The target is a bacterial TRASH domain-containing protein, possibly a single domain of it: MLKLIFLVGILYAFFKVWKFMKQIGGSVNRGLSEMENRQVDDIMIQDPVCKIYFPRREGFHLNDNGNNLYFCSKECRSRYLMDKNNV

The starting binder was a nanobody, numbered here sequentially along its chain: QVQLQESGGGLVQAGGSLRLSCAASGQTSSINSMGWFRQAPGKEREFVALINLRGGRRYYADSVQGRFTISRDNAETTVYLQMNSLKPEDTAVYYCAATPSPSGHIREEDLYWGQGTQVTVSS

Structure prediction before any mutation:
Amino acid sequence: MLKLIFLVGILYAFFKVWKFMKQIGGSVNRGLSEMENRQVDDIMIQDPVCKIYFPRREGFHLNDNGNNLYFCSKECRSRYLMDKNNV
Amino acid sequence: QVQLQESGGGLVQAGGSLRLSCAASGQTSSINSMGWFRQAPGKEREFVALINLRGGRRYYADSVQGRFTISRDNAETTVYLQMNSLKPEDTAVYYCAATPSPSGHIREEDLYWGQGTQVTVSS
């Protein structure tokens, strides 16, 4: 009789802990899902020097006589300016 | 090894719509992003659109933003390009492309390529 009462108490405690842990896990997954549901559209453009494609937001801008150019790095922008002036 | 198969190309009148599909096969678990390039006769191949398969982030060329929409099939490694408000200058061979690279910086030489599908927009 006494051992049966202990077994029921232990099972009940284990069930409550397990149920509480599943409830915590659900909250973490919801937070991650909300972050993943943000879809962002962006513009991708080509560096005229190294020819790679990259997001325009990350680009280094140059206005070349009314032409808006974007570079993946300051080095590529500097290279372009050197080549243009190297005449 | 990754194989890409485009479909859905054809002839359409200006202002019309067309939907391209690209199915990837082989070692598709290595693919991070898929997208589309195009090449008109006598011109260099140019970027059109790309989707990151892990985060769903979408990228467009400025010339197609607002008219073209890239999407993916959640169950398979397949991407779609919905092309609306088509113009004669959209006429080109459209190539599906895929990359294992996780970076937002794409080298054309590192891409897997499909065979291409012709899209012709008549005025």
């Amino acid at each position: 009789m006494l051992k049966l009462i202990f077994l029921v108490g232990i099972l009940y405690a284990f069930f409550k802990v397990w149920k509480f842990m599943k409830q915590i896990g659900g909250s973490v997954n919801r937070g991650l899902s909300e972050m993943e549901n943000r879809q962002v559209d962006d513009i991708m453009i080509q560096d005229p020097v190294c020819k790679i494609y990259f997001p325009r937001r990350e680009g280094f801008h140059l206005n070349d006589n009314g032409n808006n150019l974007y570079f993946c790095s300051k080095e590529c922008r500097s290279r372009y300016l050197m080549d243009k002036n190297n005449v | 090894q990754v194989q890409l198969q485009e479909s859905g190309g054809g002839l359409v009148q200006a202002g019309g719509s067309l939907r391209l599909s690209c199915a990837a096969s082989g070692q598709t678990s290595s693919i991070n992003s898929m997208g589309w390039f195009r090449q008109a006769p006598g011109k260099e191949r140019e970027f059109v659109a790309l989707i990151n398969l892990r985060g769903g982030r979408r990228y467009y060329a400025d010339s197609v933003q607002g008219r073209f929409t890239i999407s993916r099939d959640n169950a398979e490694t397949t991407v779609y390009l919905q092309m609306n408000s088509l113009k004669p200058e959209d006429t080109a061979v459209y190539y599906c492309a895929a990359t294992p690279s996780p970076s937002g910086h794409i080298r054309e030489e590192d891409l897997y390529w499909g065979q291409g599908t012709q899209v012709t927009v008549s005025s």

All structures and binding outcomes below were computed, and none was measured.

## Variant 1

N52Y + G104R changed the binder's CDR2 and CDR3. N52 had no steady target contact, and G104 only grazed target M44, Y53, F54 and P55. The variant was predicted to enhance affinity and became the parent sequence. R104 packed on target P55 and formed a salt bridge with E58, while Y52 just brushed M44. The arginine seems the likelier contributor, since it offers both a nonpolar stem and a complementary charge, but the two were not separated.

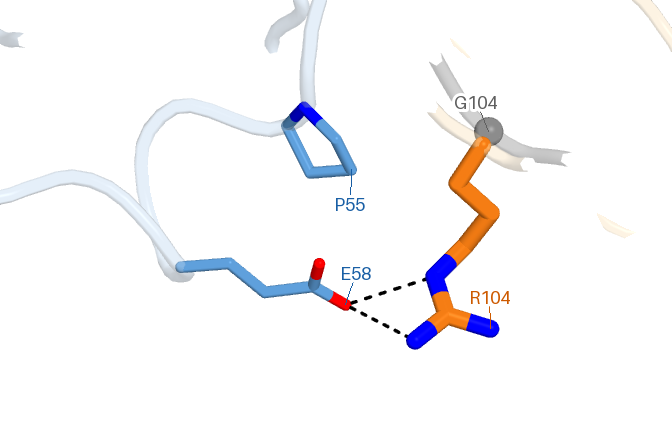
G104R beside target P55 and E58, with the old side chain gray, the new one orange and target residues blue. In every panel, a dashed line is a polar contact in that particular model; some don't hold up in repeat predictions, and the text doesn't count them.

## Variant 2

In L50W + Y59W + E108Q, binder L50 had rested on target M44, Y59 on D42, M44 and P55, and E108 had skimmed Y53. The model indicated a stronger interface, and all three mutations were carried forward. W59 kept the tyrosine's partners and Q108 settled against target Y53. W50 had no steady contact, and binder R58 lost its salt bridge to target D41 and backbone hydrogen bond to D42. A broader ring at 59 and a neutral side chain at 108 may have outweighed those losses.

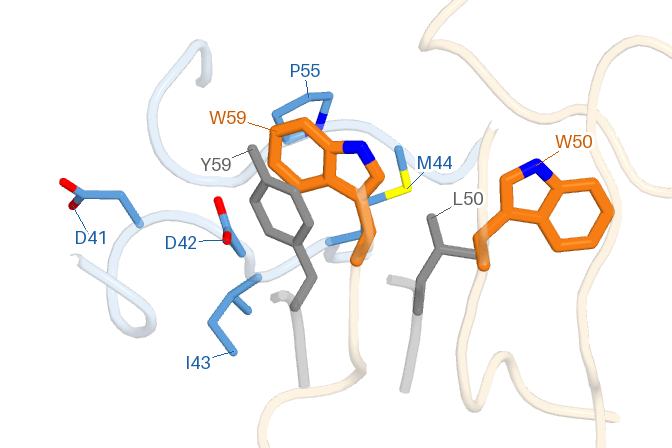
Y59W and L50W with target D41, D42, I43, M44 and P55.

## Variant 3

Y52K + R104P replaced the binder's light touch on target M44 and its arginine on P55 and E58. Next to the parent sequence, this variant was expected to bind worse. K52 found no steady partner, and P104 still met target P55 but could not pair with E58. The missing salt bridge is a plausible cause.

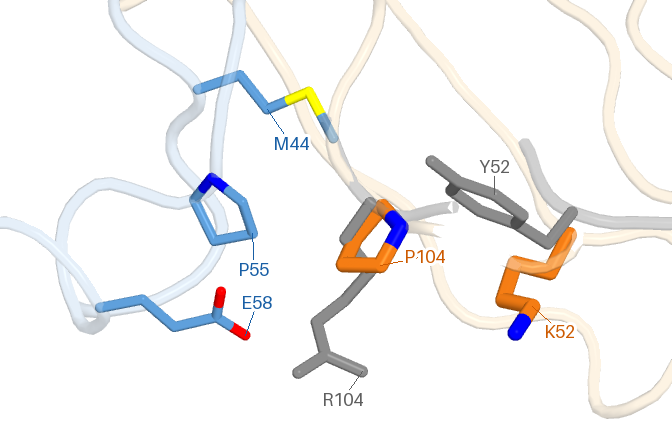
R104P and Y52K with target M44, P55 and E58.

## Variant 4

R58G + I106F altered binder R58, now only brushing target D42, and I106, which packed on M44 and hydrogen-bonded backbone to backbone with Y53. Predicted affinity fell sharply. F106 kept those contacts and added packing on target Y53, but binder Q108 left that ring and binder R57 lost its salt bridge to D42. The phenyl group may have crowded its neighbour, or glycine may have loosened CDR2.

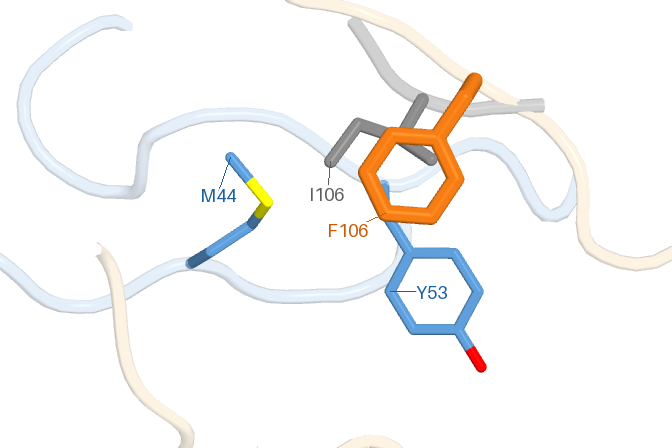
I106F with target M44 and Y53.

## Variant 5

Y52F + I106W + Q108V changed binder Y52 at the edge of target M44, I106 on M44 and Y53, and Q108 on Y53. The modelled interface was much weaker. F52 had no steady contact, yet W106 packed on both target residues and kept the backbone bond, V108 stayed on Y53, and binder H105 and R107 gained hydrogen bonds. The contacts do not explain the drop, though 106 again carried a bulky ring.

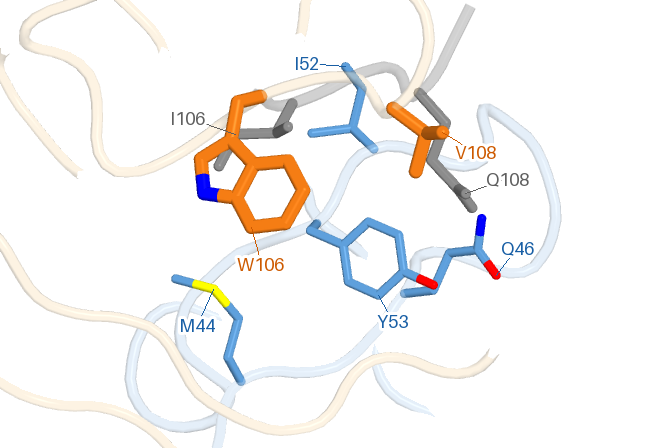
I106W and Q108V with target M44, Q46, I52 and Y53.

## Variant 6

H105Y + I106Y changed adjacent CDR3 residues, H105 lying on target I52 and F54, and I106 on M44 and the Y53 backbone. Predicted binding was far poorer than for the parent sequence. The model could not place this binder reliably, so no new contacts can be read. Two tyrosines may be too bulky for a segment running so close to the target strand.

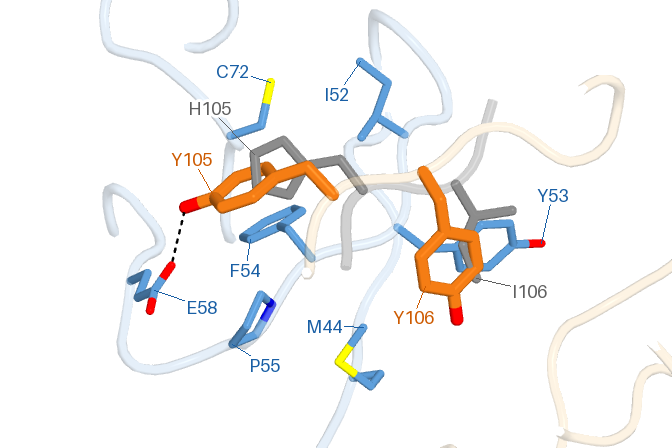
H105Y and I106Y with target M44, I52, Y53, F54, P55, E58 and C72.

## Variant 7

In R57N + W59E + R104S, binder R57 had paired with target D42, W59 had covered D42, M44 and P55, and R104 had engaged P55 and E58. The variant was predicted to lower affinity greatly. Binder N57 merely grazed the target's own R57. E59 formed a salt bridge with that arginine and still met M44 and P55, but sat near the like-charged D42. S104 kept P55 and reached target E58 with only a hydrogen bond. Repulsion, lost aromatic surface and weaker pairing at 104 could all have contributed.

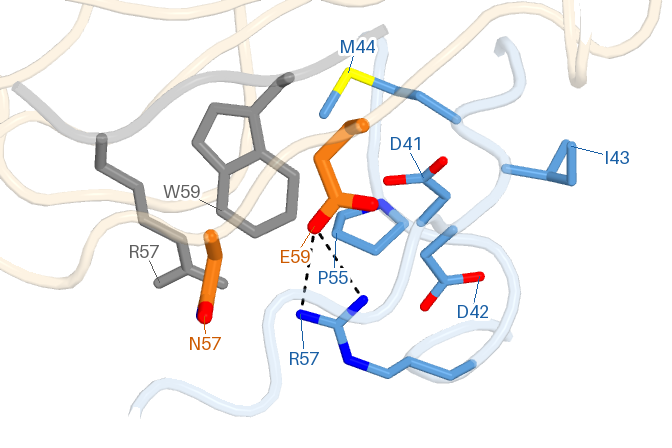
W59E and R57N with target D41, D42, I43, M44, P55 and R57.

## Variant 8

W59Y + R104G restored two starting residues, replacing the tryptophan on target D42, M44 and P55 and the arginine on P55 and E58. The model indicated a weaker interface. Y59 kept the same partners and binder R58 recovered its bonds to target D41 and D42, but G104 only skimmed the surface. This suggests that W59, R104 or both were worth more than the R58 bonds.

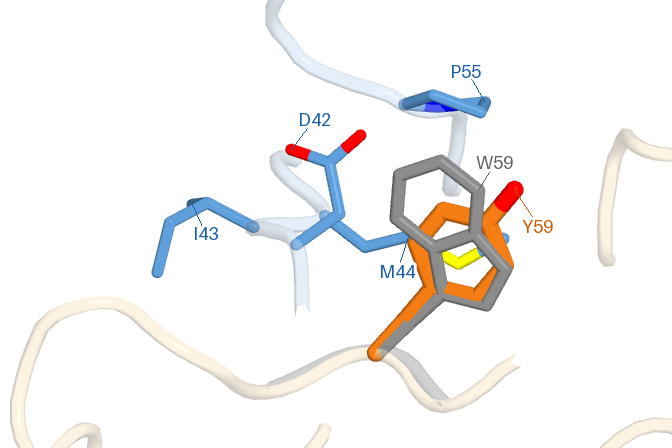
W59Y with target D42, I43, M44 and P55, the old binder laid onto the new pose.

## Variant 9

R104K + R107K exchanged two CDR3 arginines, the first on target P55 and E58, the second on I52. The variant was expected to bind about as well as the parent sequence, which was retained. The lysines reproduced those contacts, salt bridge included. A long, positive side chain apparently sufficed at both positions.

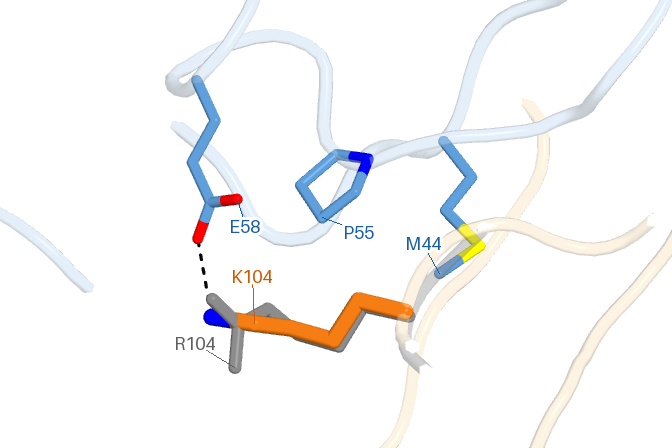
R104K with target M44, P55 and E58.

## Variant 10

In Y52L + H105K + R107T, binder Y52 had brushed target M44, H105 had packed on I52 and F54, and R107 on I52. Predicted affinity went down. L52 made no steady contact, while T107 stayed on target I52. K105 also kept I52 and hydrogen-bonded to the C72 backbone, but lost F54. A flexible lysine may substitute poorly for a flat ring against that phenylalanine.

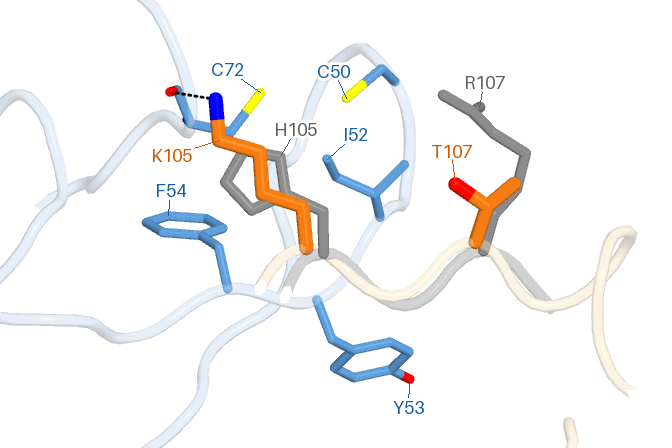
H105K and R107T with target C50, I52, Y53, F54 and C72.

## Variant 11

Y52L + W59Y + I106T changed three binder residues touching target M44: Y52 lightly, W59 along with D42 and P55, and I106 along with the Y53 backbone. The computed interface weakened greatly, and no dependable binding arrangement emerged. Shrinking several side chains around the methionine, and putting polar threonine at 106, may have removed too much hydrophobic cover.

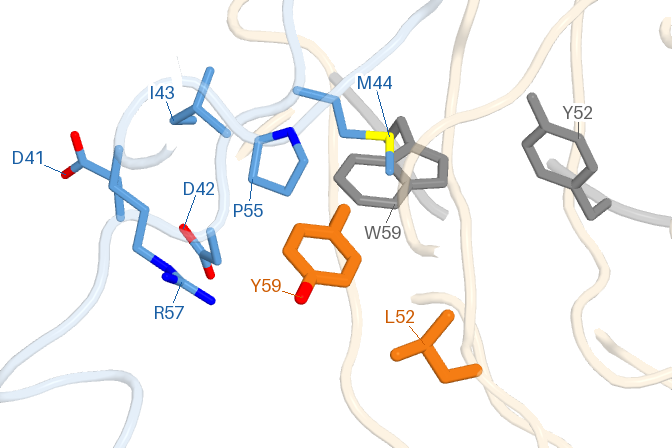
W59Y and Y52L with target D41, D42, I43, M44, P55 and R57.

## Variant 12

W59Y + H105P replaced the binder's indole on target D42, M44 and P55 and its imidazole on I52 and F54. Against the parent sequence, predicted binding was worse. Y59 held the same partners and binder Y52 moved onto target M44, but P105 reached only I52. As with lysine at 105, losing target F54 may have mattered, as may the smaller ring at 59.

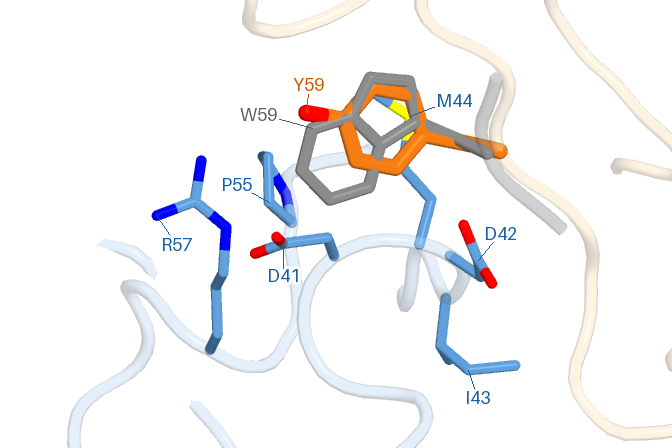
W59Y with target D41, D42, I43, M44, P55 and R57.

## Variant 13

Y52W + I106M enlarged binder Y52, which skimmed target M44, and lengthened I106, which sat on M44 and bonded to the Y53 backbone. The variant was predicted to reduce affinity markedly. W52 had no steady contact. M106 kept the isoleucine's contacts and spread onto target Y53, while binder Q108 lost its packing there. As with F106, extra reach may have disturbed the fit around that tyrosine.

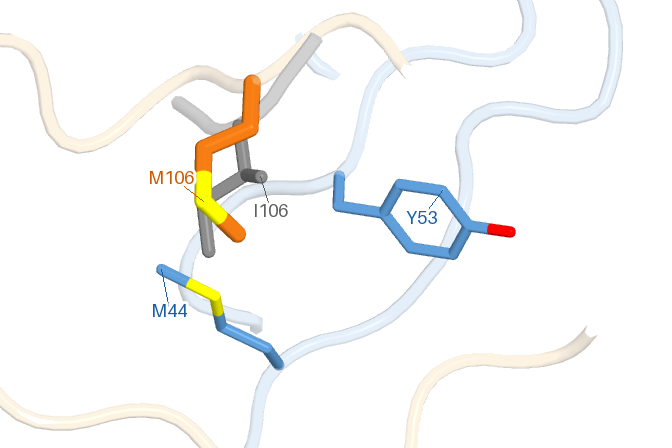
I106M with target M44 and Y53.

## Variant 14

Y52R + W59F + I106L again changed the binder around target M44, which Y52 grazed and W59 and I106 packed against. The model gave a weaker interface. R52 had no steady partner, but F59 and L106 retained their predecessors' contacts, so the contacts offer little explanation. The decline was milder than with the earlier changes at 106, perhaps because leucine best approximates isoleucine.

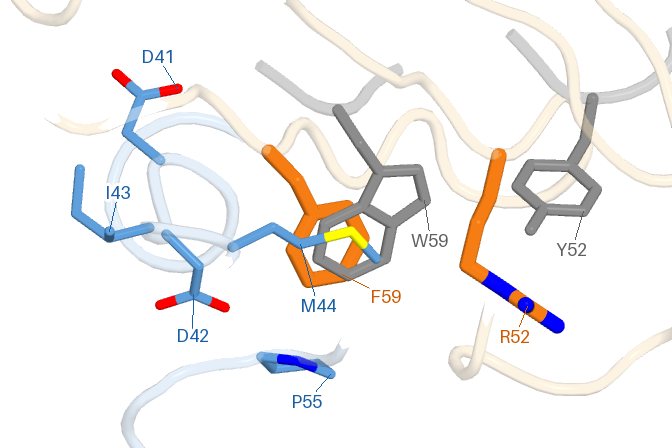
W59F and Y52R with target D41, D42, I43, M44 and P55.

## Variant 15

R104L + R107S removed the binder arginines on target P55 and E58 and on I52. The variant was expected to bind less well than the parent sequence. L104 packed on target M44 and P55 without a salt bridge, and S107 hardly reached I52. Since lysines were tolerated at both positions, the lost charge or length probably mattered.

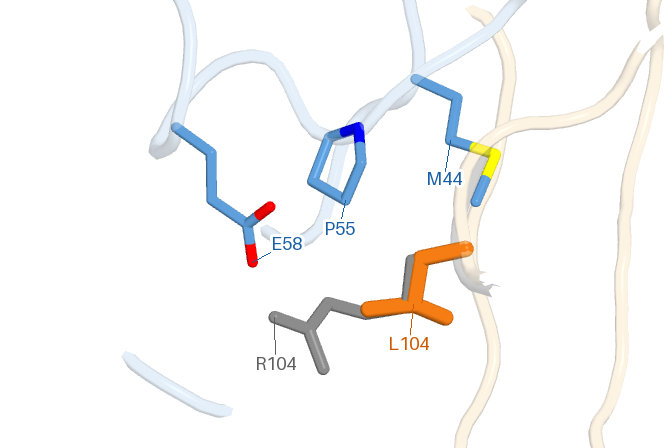
R104L with target M44, P55 and E58.

## Variant 16

R57E + R58K changed two CDR2 arginines: binder R57 formed a salt bridge with target D42, which R58 only brushed. The variant was predicted to raise affinity and became the parent sequence. E57 had no steady contact and K58 still just grazed target D42, but binder W59 now also packed on target R57, and Y60 on D42. The salt bridge was apparently dispensable, and the gain may have come indirectly through these neighbours.

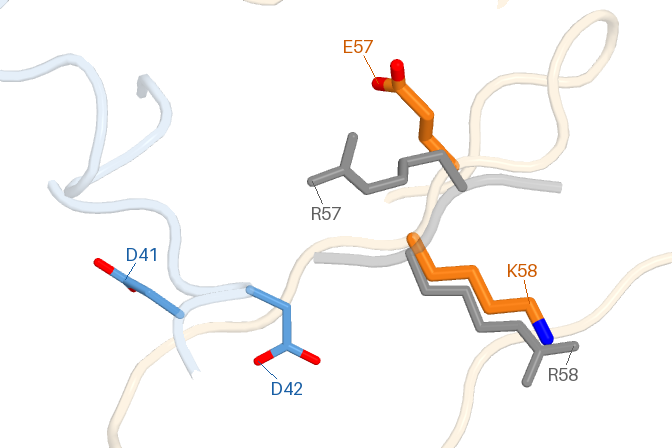
R57E and R58K with target D41 and D42.

## Variant 17

In R104E + I106L, binder R104 had packed on target P55 and paired with E58, though near the like-charged target R57. I106 had held M44 and the Y53 backbone. The modelled interface weakened. L106 preserved those contacts, while E104 stayed on target P55 but put a negative charge beside E58. Trading attraction for repulsion is a likely cause, although leucine may share the responsibility.

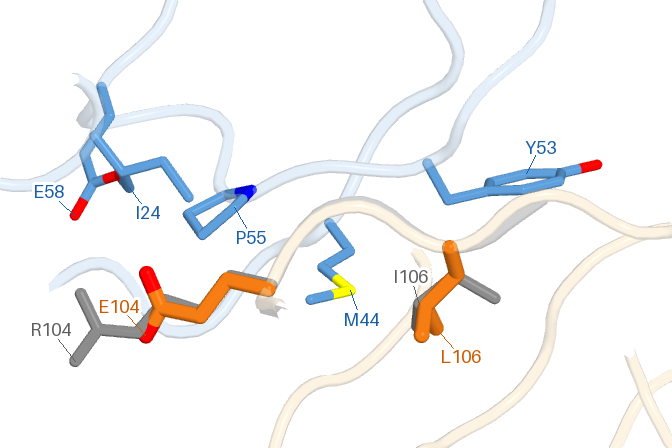
R104E and I106L with target I24, M44, Y53, P55 and E58, the old binder laid onto the new pose.

## The final design

The best design was variant 16, carrying L50W + N52Y + R57E + R58K + Y59W + G104R + E108Q. It had a confidently modelled interface and was predicted to bind far better than the starting nanobody.

Its sequence: QVQLQESGGGLVQAGGSLRLSCAASGQTSSINSMGWFRQAPGKEREFVAWIYLRGGEKWYADSVQGRFTISRDNAETTVYLQMNSLKPEDTAVYYCAATPSPSRHIRQEDLYWGQGTQVTVSS

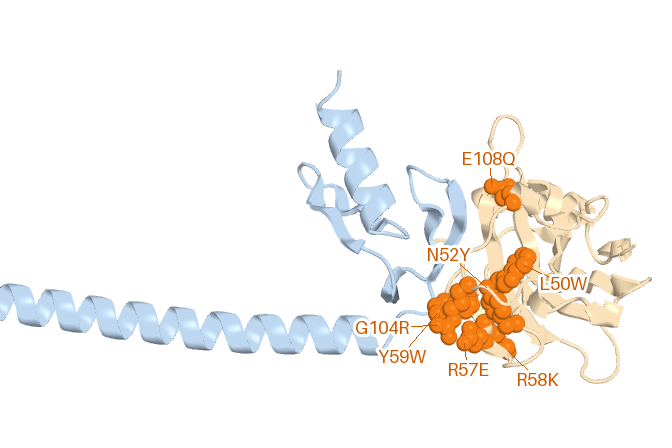
The whole final complex, with the target pale blue, the binder pale orange and side chains that differ from the start as orange spheres.

The predictions favor a binder that covers target M44, Y53 and P55 and pairs with the backbone of the neighbouring strands. In the framework, which was never varied, binder F37 and F47 packed on target Y53, F47 also on M44, and D62 and Q65 on I43. Binder Y60 bonded to the backbone of target D42 and M44, and I106 to that of Y53.

Mutations always came in groups, so individual preferences are inferred. The predictions favor tryptophan at binder 59, spanning target D42, M44, P55 and R57, and arginine or lysine at 104, lying across P55 to reach E58. They favor histidine at 105 against target I52 and F54, isoleucine at 106 on M44, a long basic side chain at 107 on I52, and glutamine at 108 on Y53. Binder positions 50, 52, 57 and 58 made little direct contact in the end.

The changes to avoid are acidic side chains at binder 59 or 104, loss of the positive charge at 104, and replacement of I106, especially by something larger or polar. Every variant that changed this isoleucine was predicted to bind worse, even when it made more contact with the target.